The binder covers a patch of the target built from two helices, a run of strand and the loops beside them. It is a mixed surface: oily side chains in the middle, charged ones around them, and exposed loop backbone at the edges. The target is an RTX toxin-activating lysine-acyltransferase from Pseudomonadota, and the binder is a 75-residue helical minibinder. Everything here is computed: a structure prediction model supplies both the structures and the verdicts, and no assay has tested them.

Target sequence: MTANDFYTPESGILTRMSRAKRDQLIGEIVGLMLGSEMYRRYFINDIGAVFLPPIHLNQFRIYRQGERPVGLVTWAWLTEETERKYVAGKYNLRPEDWNAGDLGWIIDFMAPFGHAAKIVHDLKHNIFSDKIGKAIRMTPEGRVRGIWKLHGVNRINEARGMCMDDLRAGLQV

Starting binder: SERERMIRRLKGLRRTAIESWGLSKEDAQKIYDYLLNVFDAGLSKSEVIDKVAELHKMMNLTIIQFRVAVVVMVG

Here is the predicted structure of the unmutated complex.
Amino acid sequence: MTANDFYTPESGILTRMSRAKRDQLIGEIVGLMLGSEMYRRYFINDIGAVFLPPIHLNQFRIYRQGERPVGLVTWAWLTEETERKYVAGKYNLRPEDWNAGDLGWIIDFMAPFGHAAKIVHDLKHNIFSDKIGKAIRMTPEGRVRGIWKLHGVNRINEARGMCMDDLRAGLQV
Amino acid sequence: SERERMIRRLKGLRRTAIESWGLSKEDAQKIYDYLLNVFDAGLSKSEVIDKVAELHKMMNLTIIQFRVAVVVMVG
């Protein structure tokens, strides 16, 4: 896997992507979704609602092994108000929510072929280096409000034990 | 028993649906009843997720609500 091929220098900047490249990315994302029992049950409308905003804002990374997609992460910069609604579980993010604040949130994380640790390393070093990233952690007891935290490399002295199994449980079925 | 554990999880989900998702008691009970029937049917994991996806459509759940229900049932 060539994780360094995934560098995105600045999130939140609208991408000037050709339609052909965008359609290729959508196809690659769908290919990853088909490998997940949960994601393959998303509606086609969910693809547009969930994956197009971060693509257009350059707030995503797709990871490839050669030409094969092996991972995807998307993130948002939420306001406090949007964070509260999102964590409560009664709110789907709208396009305007994805870069409206400064609270870093990992929204979707797919690593079906065992690349999760490399993706988390990339997040810690390149996306959330000076930040604490968050993700929804879902518990088997039906609570929606677990929050998983990822400490960027410049925040590591504040770290509390987070592991890859917790990230997978929070972001994948 | 496995069923007693599932009932405990589903009671927690029903409470979450009312308190966090703002659903009526009636709609939360529909979710509870539906998912318990799915559990009692003895389905494969893939079939259970199909049934949760159907609930997601019928109740117009958010993506977060759908994912929570999947984790409750098969996580």

Three binder helices do the work. Helix 1 runs past the target's 140s loop and Gly89. Helix 3 sits over target residues Glu37, Arg41 and Phe43, where binder Asp50 forms a salt bridge with Arg41. Helix 4, with the loop residue Thr62 just before it, crosses the oily centre around target residues Met38, Tyr42, Tyr86 and Met138. Each trial changes the incumbent, the best design so far, and swaps carry forward only when the incumbent is replaced.

Trial 1 combines Arg9 to Phe, Arg15 to Gln and Ile49 to Leu. In the starting binder, Arg9 hydrogen-bonds to the backbone of target Pro140 and lies against it, Arg15 sits near the like-charged Arg143, and Ile49 covers Glu37 and Arg41. Assessed together, these swaps give a binder predicted to perform about like the incumbent, which stays. Phe9 loses the hydrogen bond but rests on Pro140 and Glu141, Gln15 has no lasting contact, and Leu49 covers the same two residues as before. Gains and losses at Arg9 and Arg15 may simply offset each other.

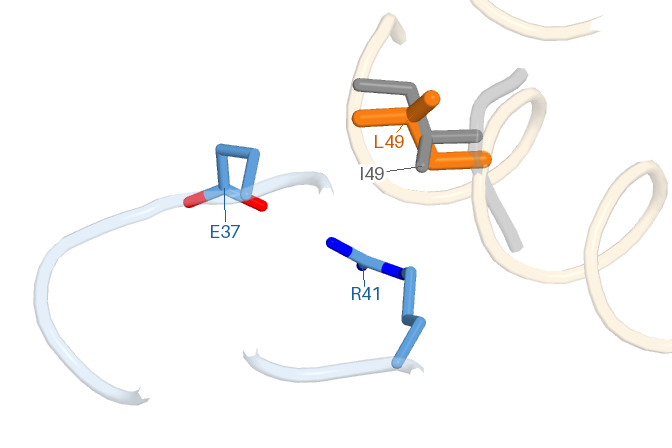
Close-up of Ile49 to Leu near target residues Glu37 and Arg41, with the old side chain gray, the new one orange and the target's residues blue. Each close-up shows one of several predicted models, with close polar atoms joined by dashes; a bond that most other predictions lack is treated as absent in the text.

Trial 2 takes Leu13 to Ile, Arg67 to Glu and Val68 to Ile. Leu13 only grazes Glu141 and Gly142 of the target. Arg67 pairs with Asp108, reaches the backbone of Leu171 and lies along Met38 and Met138; Val68 nestles against Met138, Gly142 and Val144. I'd call this trio a predicted loser for binding the target, by a wide margin, so the incumbent stays. Glu67 still meets both methionines and hydrogen-bonds to Tyr42, but now sits near Asp108 with the same charge. That reversal is the likeliest problem, though Ile68 also loses Val144.

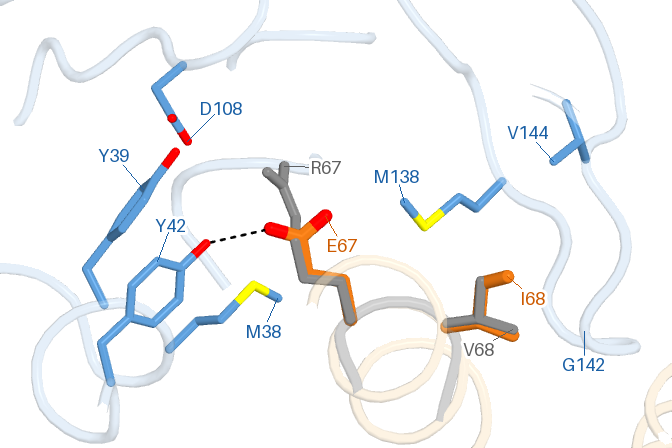
Close-up of Arg67 to Glu and Val68 to Ile, with target residues Met38, Tyr39, Tyr42, Asp108, Met138, Gly142 and Val144.

Trial 3 makes the swaps Ser20 to Ile, Trp21 to Asn and Ala53 to Trp. Ser20 lightly meets target residues Ala88, Lys90 and Arg145, Trp21 covers Gly89, and Ala53 sits against Arg41. Binder with these three: a far weaker predicted hit than the incumbent, which is kept. The model does not settle on a way for the two proteins to dock, so no new contacts can be read. A bulky Trp in place of a small Ala may not fit over Arg41, but the loss of Trp21 is an equally open suspect.

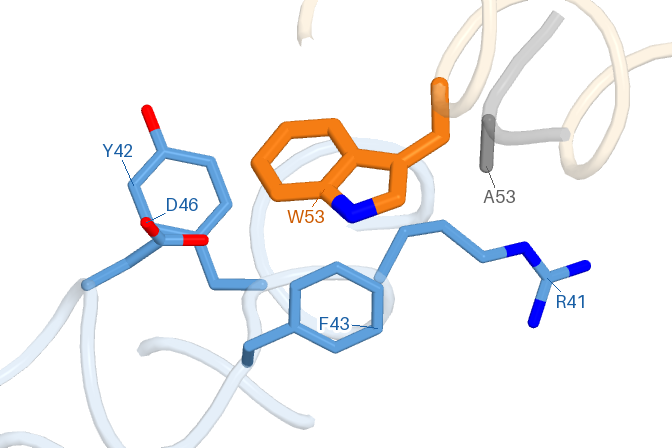
Close-up of Ala53 to Trp, with target residues Arg41, Tyr42, Phe43 and Asp46.

Trial 4 pairs Arg9 to Met with two changes on helix 4, Ile64 to Glu and Phe66 to Lys. Arg9 holds Pro140, Ile64 is buried against target residues Tyr86, Gly89 and Met138, and Phe66 lies on Met38 and Tyr42. The set yields a binder that, compared to the incumbent, is predicted to grip the target far less firmly; nothing carries forward. Its placement is too uncertain to list contacts. Putting charge at two positions that face oily side chains is a plausible cause.

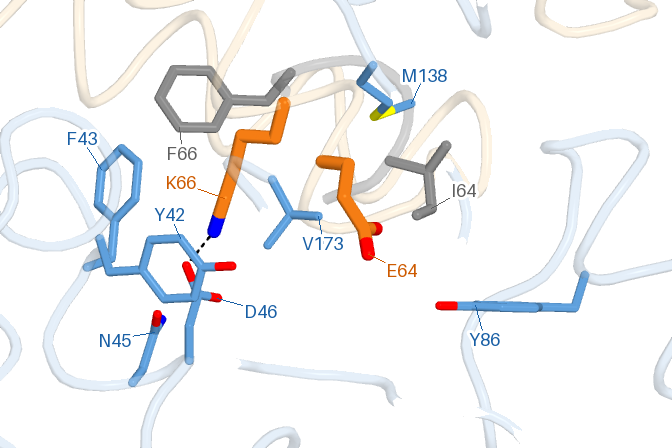
Close-up of Ile64 to Glu and Phe66 to Lys, with target residues Tyr42, Phe43, Asn45, Asp46, Tyr86, Met138 and Val173.

Trial 5 changes two neighbours near the end of helix 4, Val70 to Met and Val71 to Tyr. Val70 touches target Val173, while Val71 sits on Met138, Thr139 and Pro140. The Val70 to Met, Val71 to Tyr variant is built from the incumbent, and toward the target it is predicted to be the weaker binder, so the incumbent stands. Met70 leaves Val173 and just brushes Met38; Tyr71 keeps Met138 and Thr139 but drops Pro140. The larger side chains may fit this stretch less neatly, and the two are not separated.

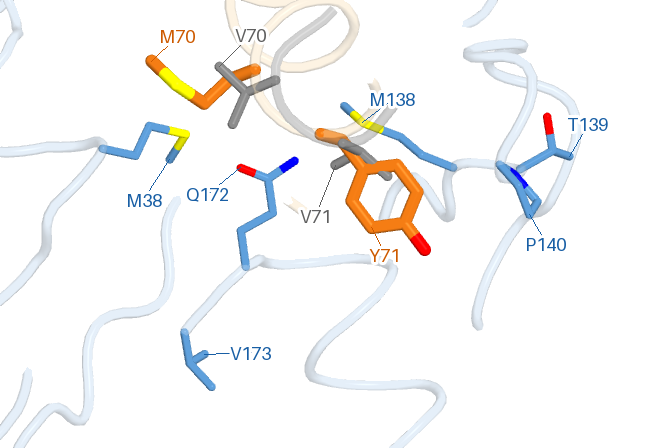
Close-up of Val71 to Tyr and Val70 to Met, with target residues Met38, Met138, Thr139, Pro140, Gln172 and Val173.

Trial 6 brings Arg9 to Val, Arg15 to Trp and Thr62 to Tyr. Arg9 and Arg15 have the roles described in trial 1. Thr62 hydrogen-bonds to the backbone of target Gly89 and fits against Lys90, Tyr91 and Asn92. Per the model, the three swaps probably impair recognition of the target severely, and the incumbent remains. No dependable docked arrangement emerges, so the new side chains' contacts are unknown. Tyr is much larger than Thr, which could crowd the loop, but the other two swaps may share the blame.

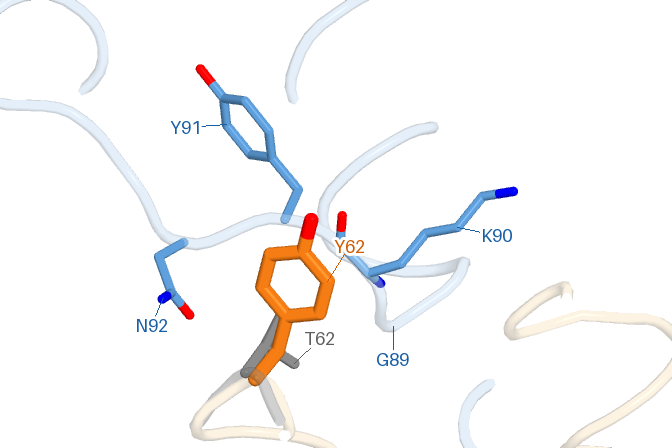
Close-up of Thr62 to Tyr, with target residues Gly89, Lys90, Tyr91 and Asn92.

Trial 7 tests Arg9 to Tyr, Leu13 to Lys and Ile63 to Met. Arg9 again holds Pro140 and Leu13 skims Glu141 and Gly142. Ile63 rests on target residues Tyr42 and Asp46, and its backbone hydrogen-bonds to Asn92. Assessed as a set, they give a binder predicted to underperform the incumbent by a wide margin, so none is kept. The model cannot place this variant reliably. Met is longer and more flexible than Ile, which may suit the site at position 63 poorly, but no single swap can be blamed.

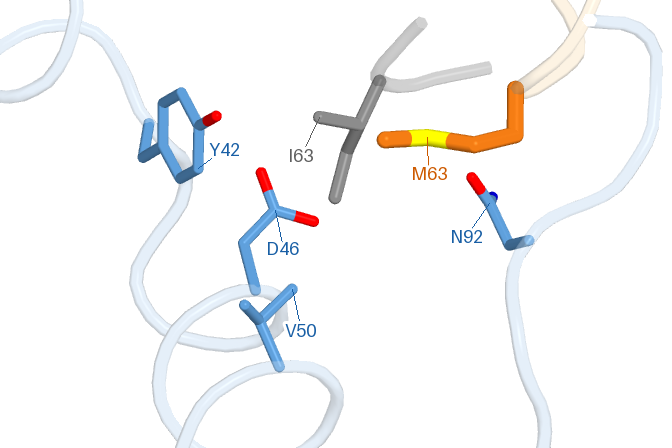
Close-up of Ile63 to Met, the variant laid onto the earlier design's pose, with target residues Tyr42, Asp46, Val50 and Asn92.

Trial 8 consists of Gly12 to Asp, Ser20 to Asp and Ser46 to Asn. Gly12 and Ser20 make only light contact, with Glu141 and with Ala88, Lys90 and Arg145 respectively. Ser46 hydrogen-bonds to target residues Glu37 and Arg41 through its side chain and to Arg41 again through its backbone. I'd call the combination a predicted loser for binding the target, plainly though not drastically; the incumbent stays. Both new Asp residues still touch lightly. Asn46 keeps the backbone bond and lies against Glu37, but its side-chain hydrogen bonds are gone, a likely part of the cost.

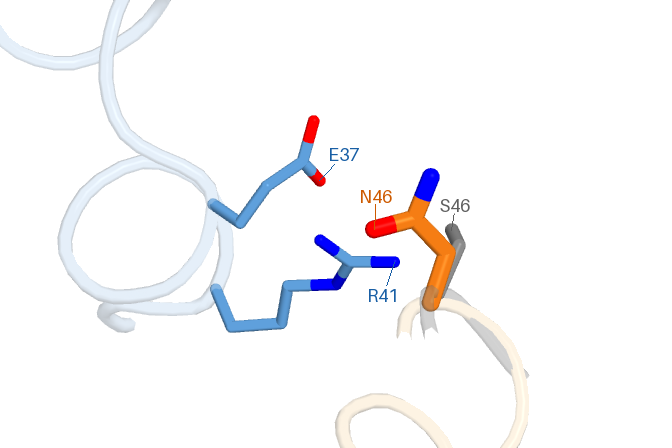
Close-up of Ser46 to Asn, with target residues Glu37 and Arg41.

Trial 9 alters two adjacent residues, Thr62 to Val and Ile63 to Val. Thr62 bonds to the Gly89 backbone and covers the loop through Asn92; Ile63 covers Tyr42 and Asp46 of the target. Binder with both swaps: a far weaker predicted hit than the incumbent, which is retained. Again the predicted docking is too unsure to read. Val is close to Thr in size but has no hydroxyl, so it cannot make the side-chain hydrogen bond to Gly89. That is a reasonable suspect, with the trimmed Ile63 alongside it.

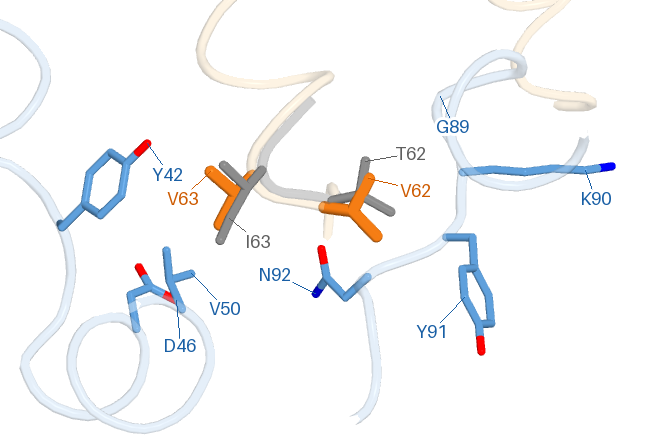
Close-up of Thr62 to Val and Ile63 to Val, with target residues Tyr42, Asp46, Val50, Gly89, Lys90, Tyr91 and Asn92.

Trial 10 introduces two arginines, Gly12 to Arg and His56 to Arg. Gly12 barely reaches target Glu141, and His56 lies on Phe43. The pair yields a binder that, compared to the incumbent, is predicted to grip the target far more firmly. Both swaps carry forward in a new incumbent. Arg56 stays on Phe43 and adds a salt bridge with Asp46, whereas Arg12 comes near the like-charged Arg143. The new charge pairing at Asp46 is the likelier source of the gain, though the swaps were not tried apart.

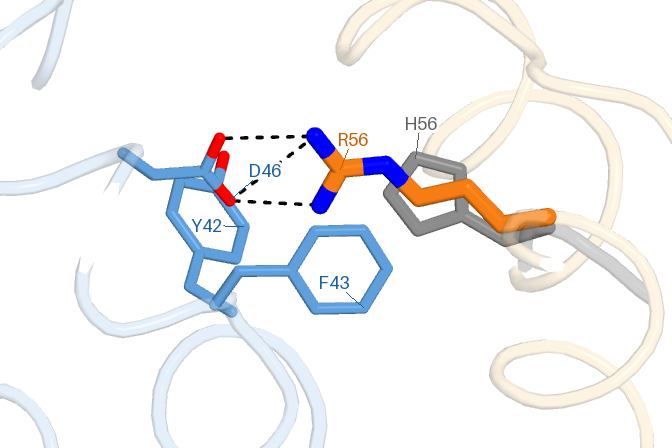
Close-up of His56 to Arg, with target residues Tyr42, Phe43 and Asp46.

Trial 11 applies Ile49 to Ala, Ile64 to Val and Gln65 to Arg to the new incumbent. Ile49 covers target residues Glu37 and Arg41, Ile64 sits among Tyr86, Gly89 and Ile136, and Gln65 hydrogen-bonds to the backbone of Gly89. This variant, built from the incumbent, is predicted to be the weaker binder toward the target, and it is set aside. Ala49 loses Glu37, Val64 keeps its three neighbours, and Arg65 keeps its bond while also resting on Gly89. The smaller side chains at 49 and 64 probably cover less of the surface.

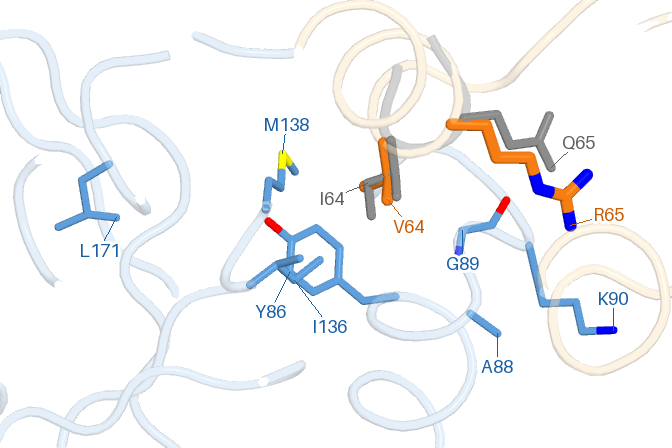
Close-up of Ile64 to Val and Gln65 to Arg, with target residues Tyr86, Ala88, Gly89, Lys90, Ile136, Met138 and Leu171.

Trial 12 involves Ser46 to Thr, Phe66 to Leu and Gly75 to Arg. Ser46 hydrogen-bonds to target Arg41 through both side chain and backbone, Phe66 lies on Tyr42, and Gly75 brushes Pro140. Per the model, these swaps probably impair recognition of the target badly; the incumbent stays. Thr46 retains only faint contact with Glu37 and Arg41, while Leu66 and Arg75 meet the same residues as their predecessors. Thr's extra bulk may disturb the close fit at Arg41, though the loss of an aromatic ring at 66 could also count.

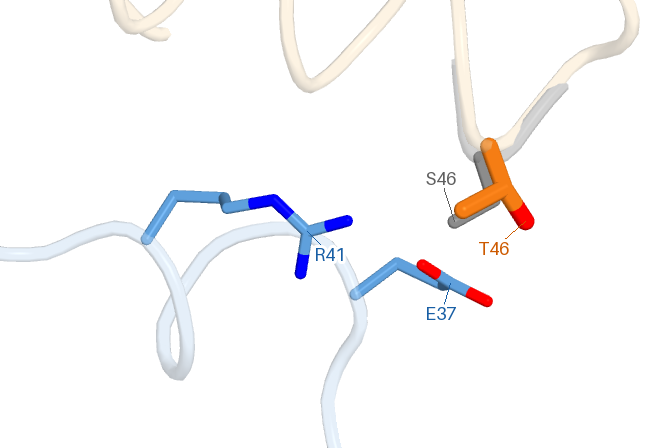
Close-up of Ser46 to Thr, with target residues Glu37 and Arg41.

Trial 13 joins Ile49 to Leu, Val68 to Tyr and Gly75 to Ser. Ile49 covers Glu37 and Arg41, Val68 rests on target residues Met138 and Val144, and Gly75 brushes Pro140. Assessed together, they give a binder predicted to outperform the incumbent clearly, so all three carry forward. Leu49 covers the same pair, Tyr68 touches its two neighbours more lightly, and Ser75 now sits firmly on Pro140. Arg67 also loses hydrogen bonds to Tyr39 and Tyr42. Contacts alone do not explain the improvement, and no one swap can claim it.

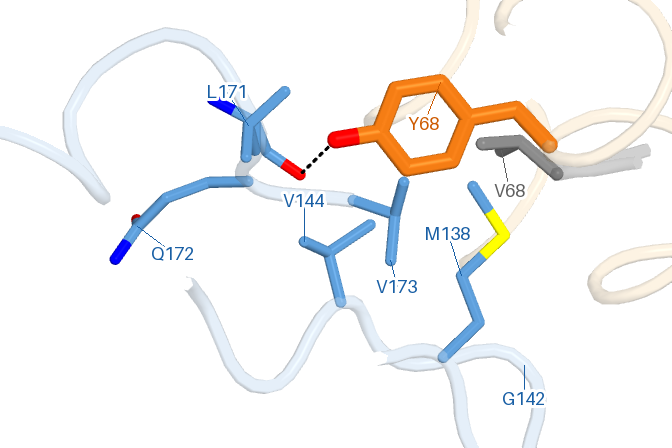
Close-up of Val68 to Tyr, with target residues Met138, Gly142, Val144, Leu171, Gln172 and Val173.

Trial 14 puts Ile64 to Trp, Tyr68 to Phe and Val70 to Leu into that design. Ile64 is tucked among target residues Tyr86, Gly89 and Ile136, Tyr68 lightly meets Met138 and Val144, and Val70 lies on Met38. I'd call this set a predicted loser for binding the target, and a heavy one; the incumbent holds. Yet Trp64 keeps its neighbours, adds Met138 and bonds to the Tyr86 backbone, Phe68 sits on Met138 and Gly142, and Leu70 keeps Met38. The contacts do not explain the drop; Trp's size may strain the fit.

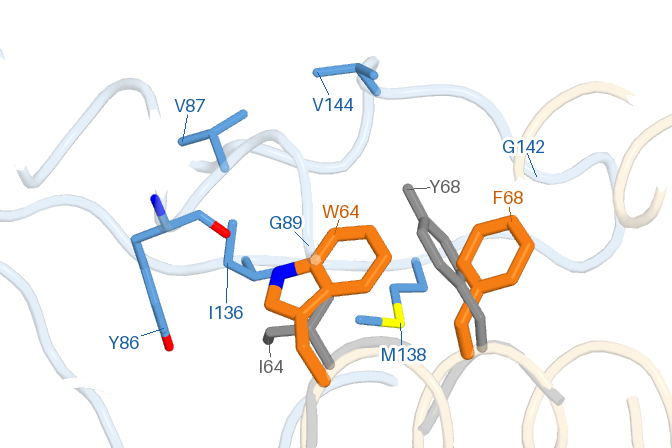
Close-up of Ile64 to Trp and Tyr68 to Phe, with target residues Tyr86, Val87, Gly89, Ile136, Met138, Gly142 and Val144.

Trial 15 sets three lysines in place: Thr62 to Lys, Arg67 to Lys and Tyr68 to Lys. Thr62 has its Gly89 backbone bond and its loop contacts, Arg67 lies on target residues Met38 and Met138, and Tyr68 lightly meets Met138 and Val144. Binder with the three lysines: a far weaker predicted hit than the incumbent, which stays. Lys67 gains a salt bridge with Asp108 and Lys68 bonds to the Thr139 backbone, but Lys62 loses both the Gly89 bond and Tyr91. Losing that polar anchor may outweigh the gains.

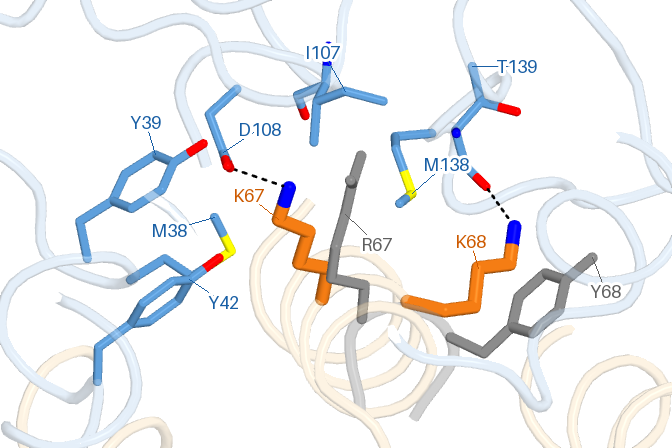
Close-up of Arg67 to Lys and Tyr68 to Lys, with target residues Met38, Tyr39, Tyr42, Ile107, Asp108, Met138 and Thr139.

Trial 16 covers Arg9 to Lys, Arg12 to Asn and Thr62 to Gln. In the incumbent, Arg9 just grazes target Glu141, Arg12 has no lasting contact, and Thr62 holds the Gly89 backbone and the loop beside it. The trio yields a binder that, compared to the incumbent, is predicted to grip the target far less firmly, and none is adopted. Lys9 rests on Pro140 and Asn12 on Glu141. Gln62 bonds to Asn92 instead of Gly89, and Ile63 loses its own backbone bond to Asn92. The longer side chain at 62 may upset this loop.

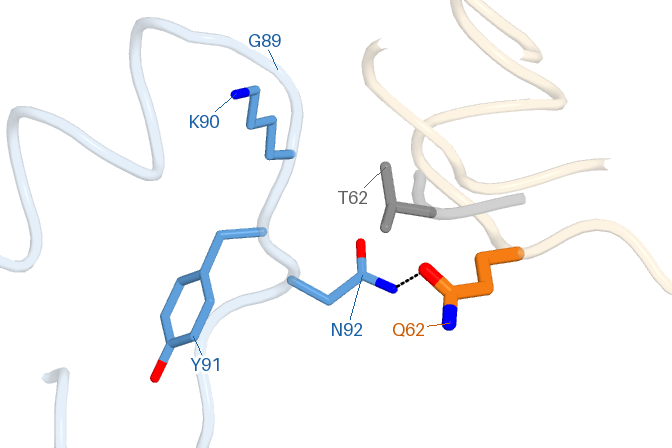
Close-up of Thr62 to Gln, with target residues Gly89, Lys90, Tyr91 and Asn92.

Trial 17 pairs Ser20 to Glu with Leu23 to Phe. Ser20 hydrogen-bonds to the backbone of target Ala88, and Leu23 has no lasting contact. The Ser20 to Glu, Leu23 to Phe variant is built from the incumbent, and toward the target it is predicted to be neither stronger nor weaker, so the incumbent stays. Glu20 gives up the bond and only skims Ala88 and Lys90, and Phe23 remains free of the target. Trp21 now bonds to the Ala88 backbone, which may make up for the loss.

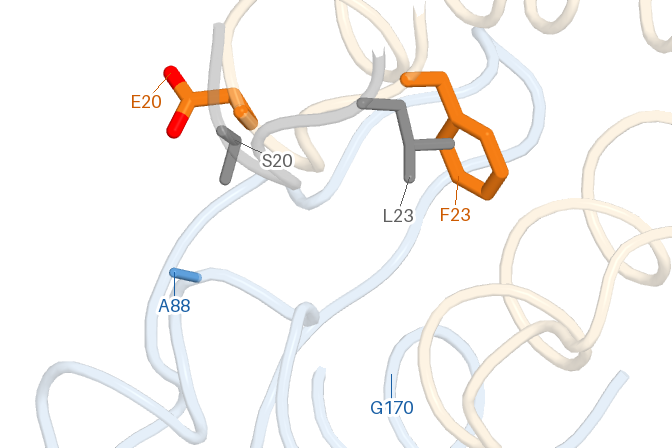
Close-up of Ser20 to Glu and Leu23 to Phe, with target residues Ala88 and Gly170.

Trial 18 pairs Ser20 to Glu with Ala17 to Leu. Ser20 holds the Ala88 backbone of the target, as before, and Ala17 touches nothing on it steadily. Per the model, the pair probably impairs recognition of the target, by a plain margin, and the incumbent stays. Glu20 forms a salt bridge with Arg145, and Trp21 again bonds to Ala88, but Gln65 loses its bond to the Gly89 backbone. Since Glu20 is tolerated beside Phe23, Leu17 is the likelier burden, perhaps through its size, but the contacts do not show how.

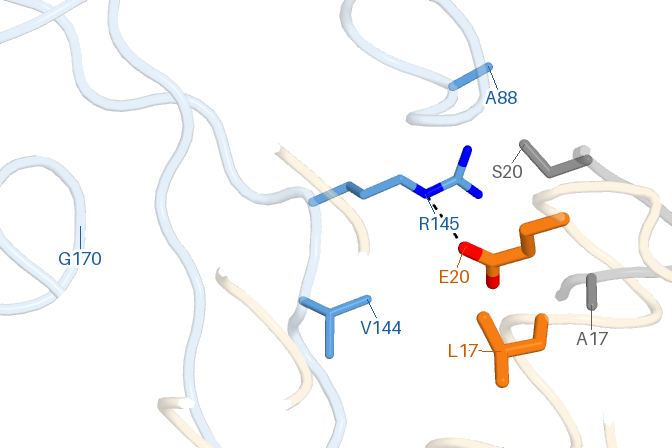
Close-up of Ser20 to Glu and Ala17 to Leu, with target residues Ala88, Val144, Arg145 and Gly170.

The best design overall is the one from trial 13. It carries Gly12 to Arg, Ile49 to Leu, His56 to Arg, Val68 to Tyr and Gly75 to Ser, and is predicted to be far stronger than the starting binder.

Final binder: SERERMIRRLKRLRRTAIESWGLSKEDAQKIYDYLLNVFDAGLSKSEVLDKVAELRKMMNLTIIQFRYAVVVMVS

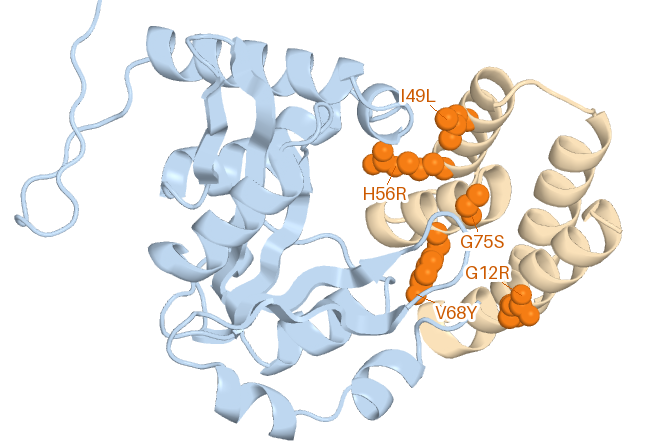
The whole final complex, with the target pale blue, the binder pale orange and the side chains that differ from the start as orange spheres.

What the predictions favor is a binder that meets each part of this surface in kind. Over target Arg41, they favor Asp50 for its salt bridge and a small Ser at 46; Asn and Thr there both appear in weaker designs. Position 49 wants a full-sized aliphatic: Leu is at least tolerated, while Ala comes with a loss. Nearby, Arg56 offers a positive charge to Asp46 and sits in the trial with the largest gain.

At the loop from Gly89 to Asn92, the safest choice is Thr62. Tyr, Val, Lys and Gln all sit in designs that fall far behind, always with other swaps. Ile63 is best left alone too, as Met and Val both appear in failed sets.

In the oily centre, position 64 favors Ile: Glu, Trp and the milder Val all come with losses. Phe66 looks worth keeping over Lys or Leu. Arg67 suits a site near Asp108, and a negative charge there is best avoided; Lys remains unresolved because it was tried beside Lys62. Tyr68 belongs to the best design, but its own share is unknown.

The rim is less clear. Arg9 can become Phe in one combination without a predicted cost, while its other replacements appear only in failed sets. Glu20 gives mixed results depending on its partner. More contacts do not guarantee a better prediction, as Trp64 shows, so the swaps that arrived together, above all Arg12 with Arg56 and the three from trial 13, deserve testing one at a time.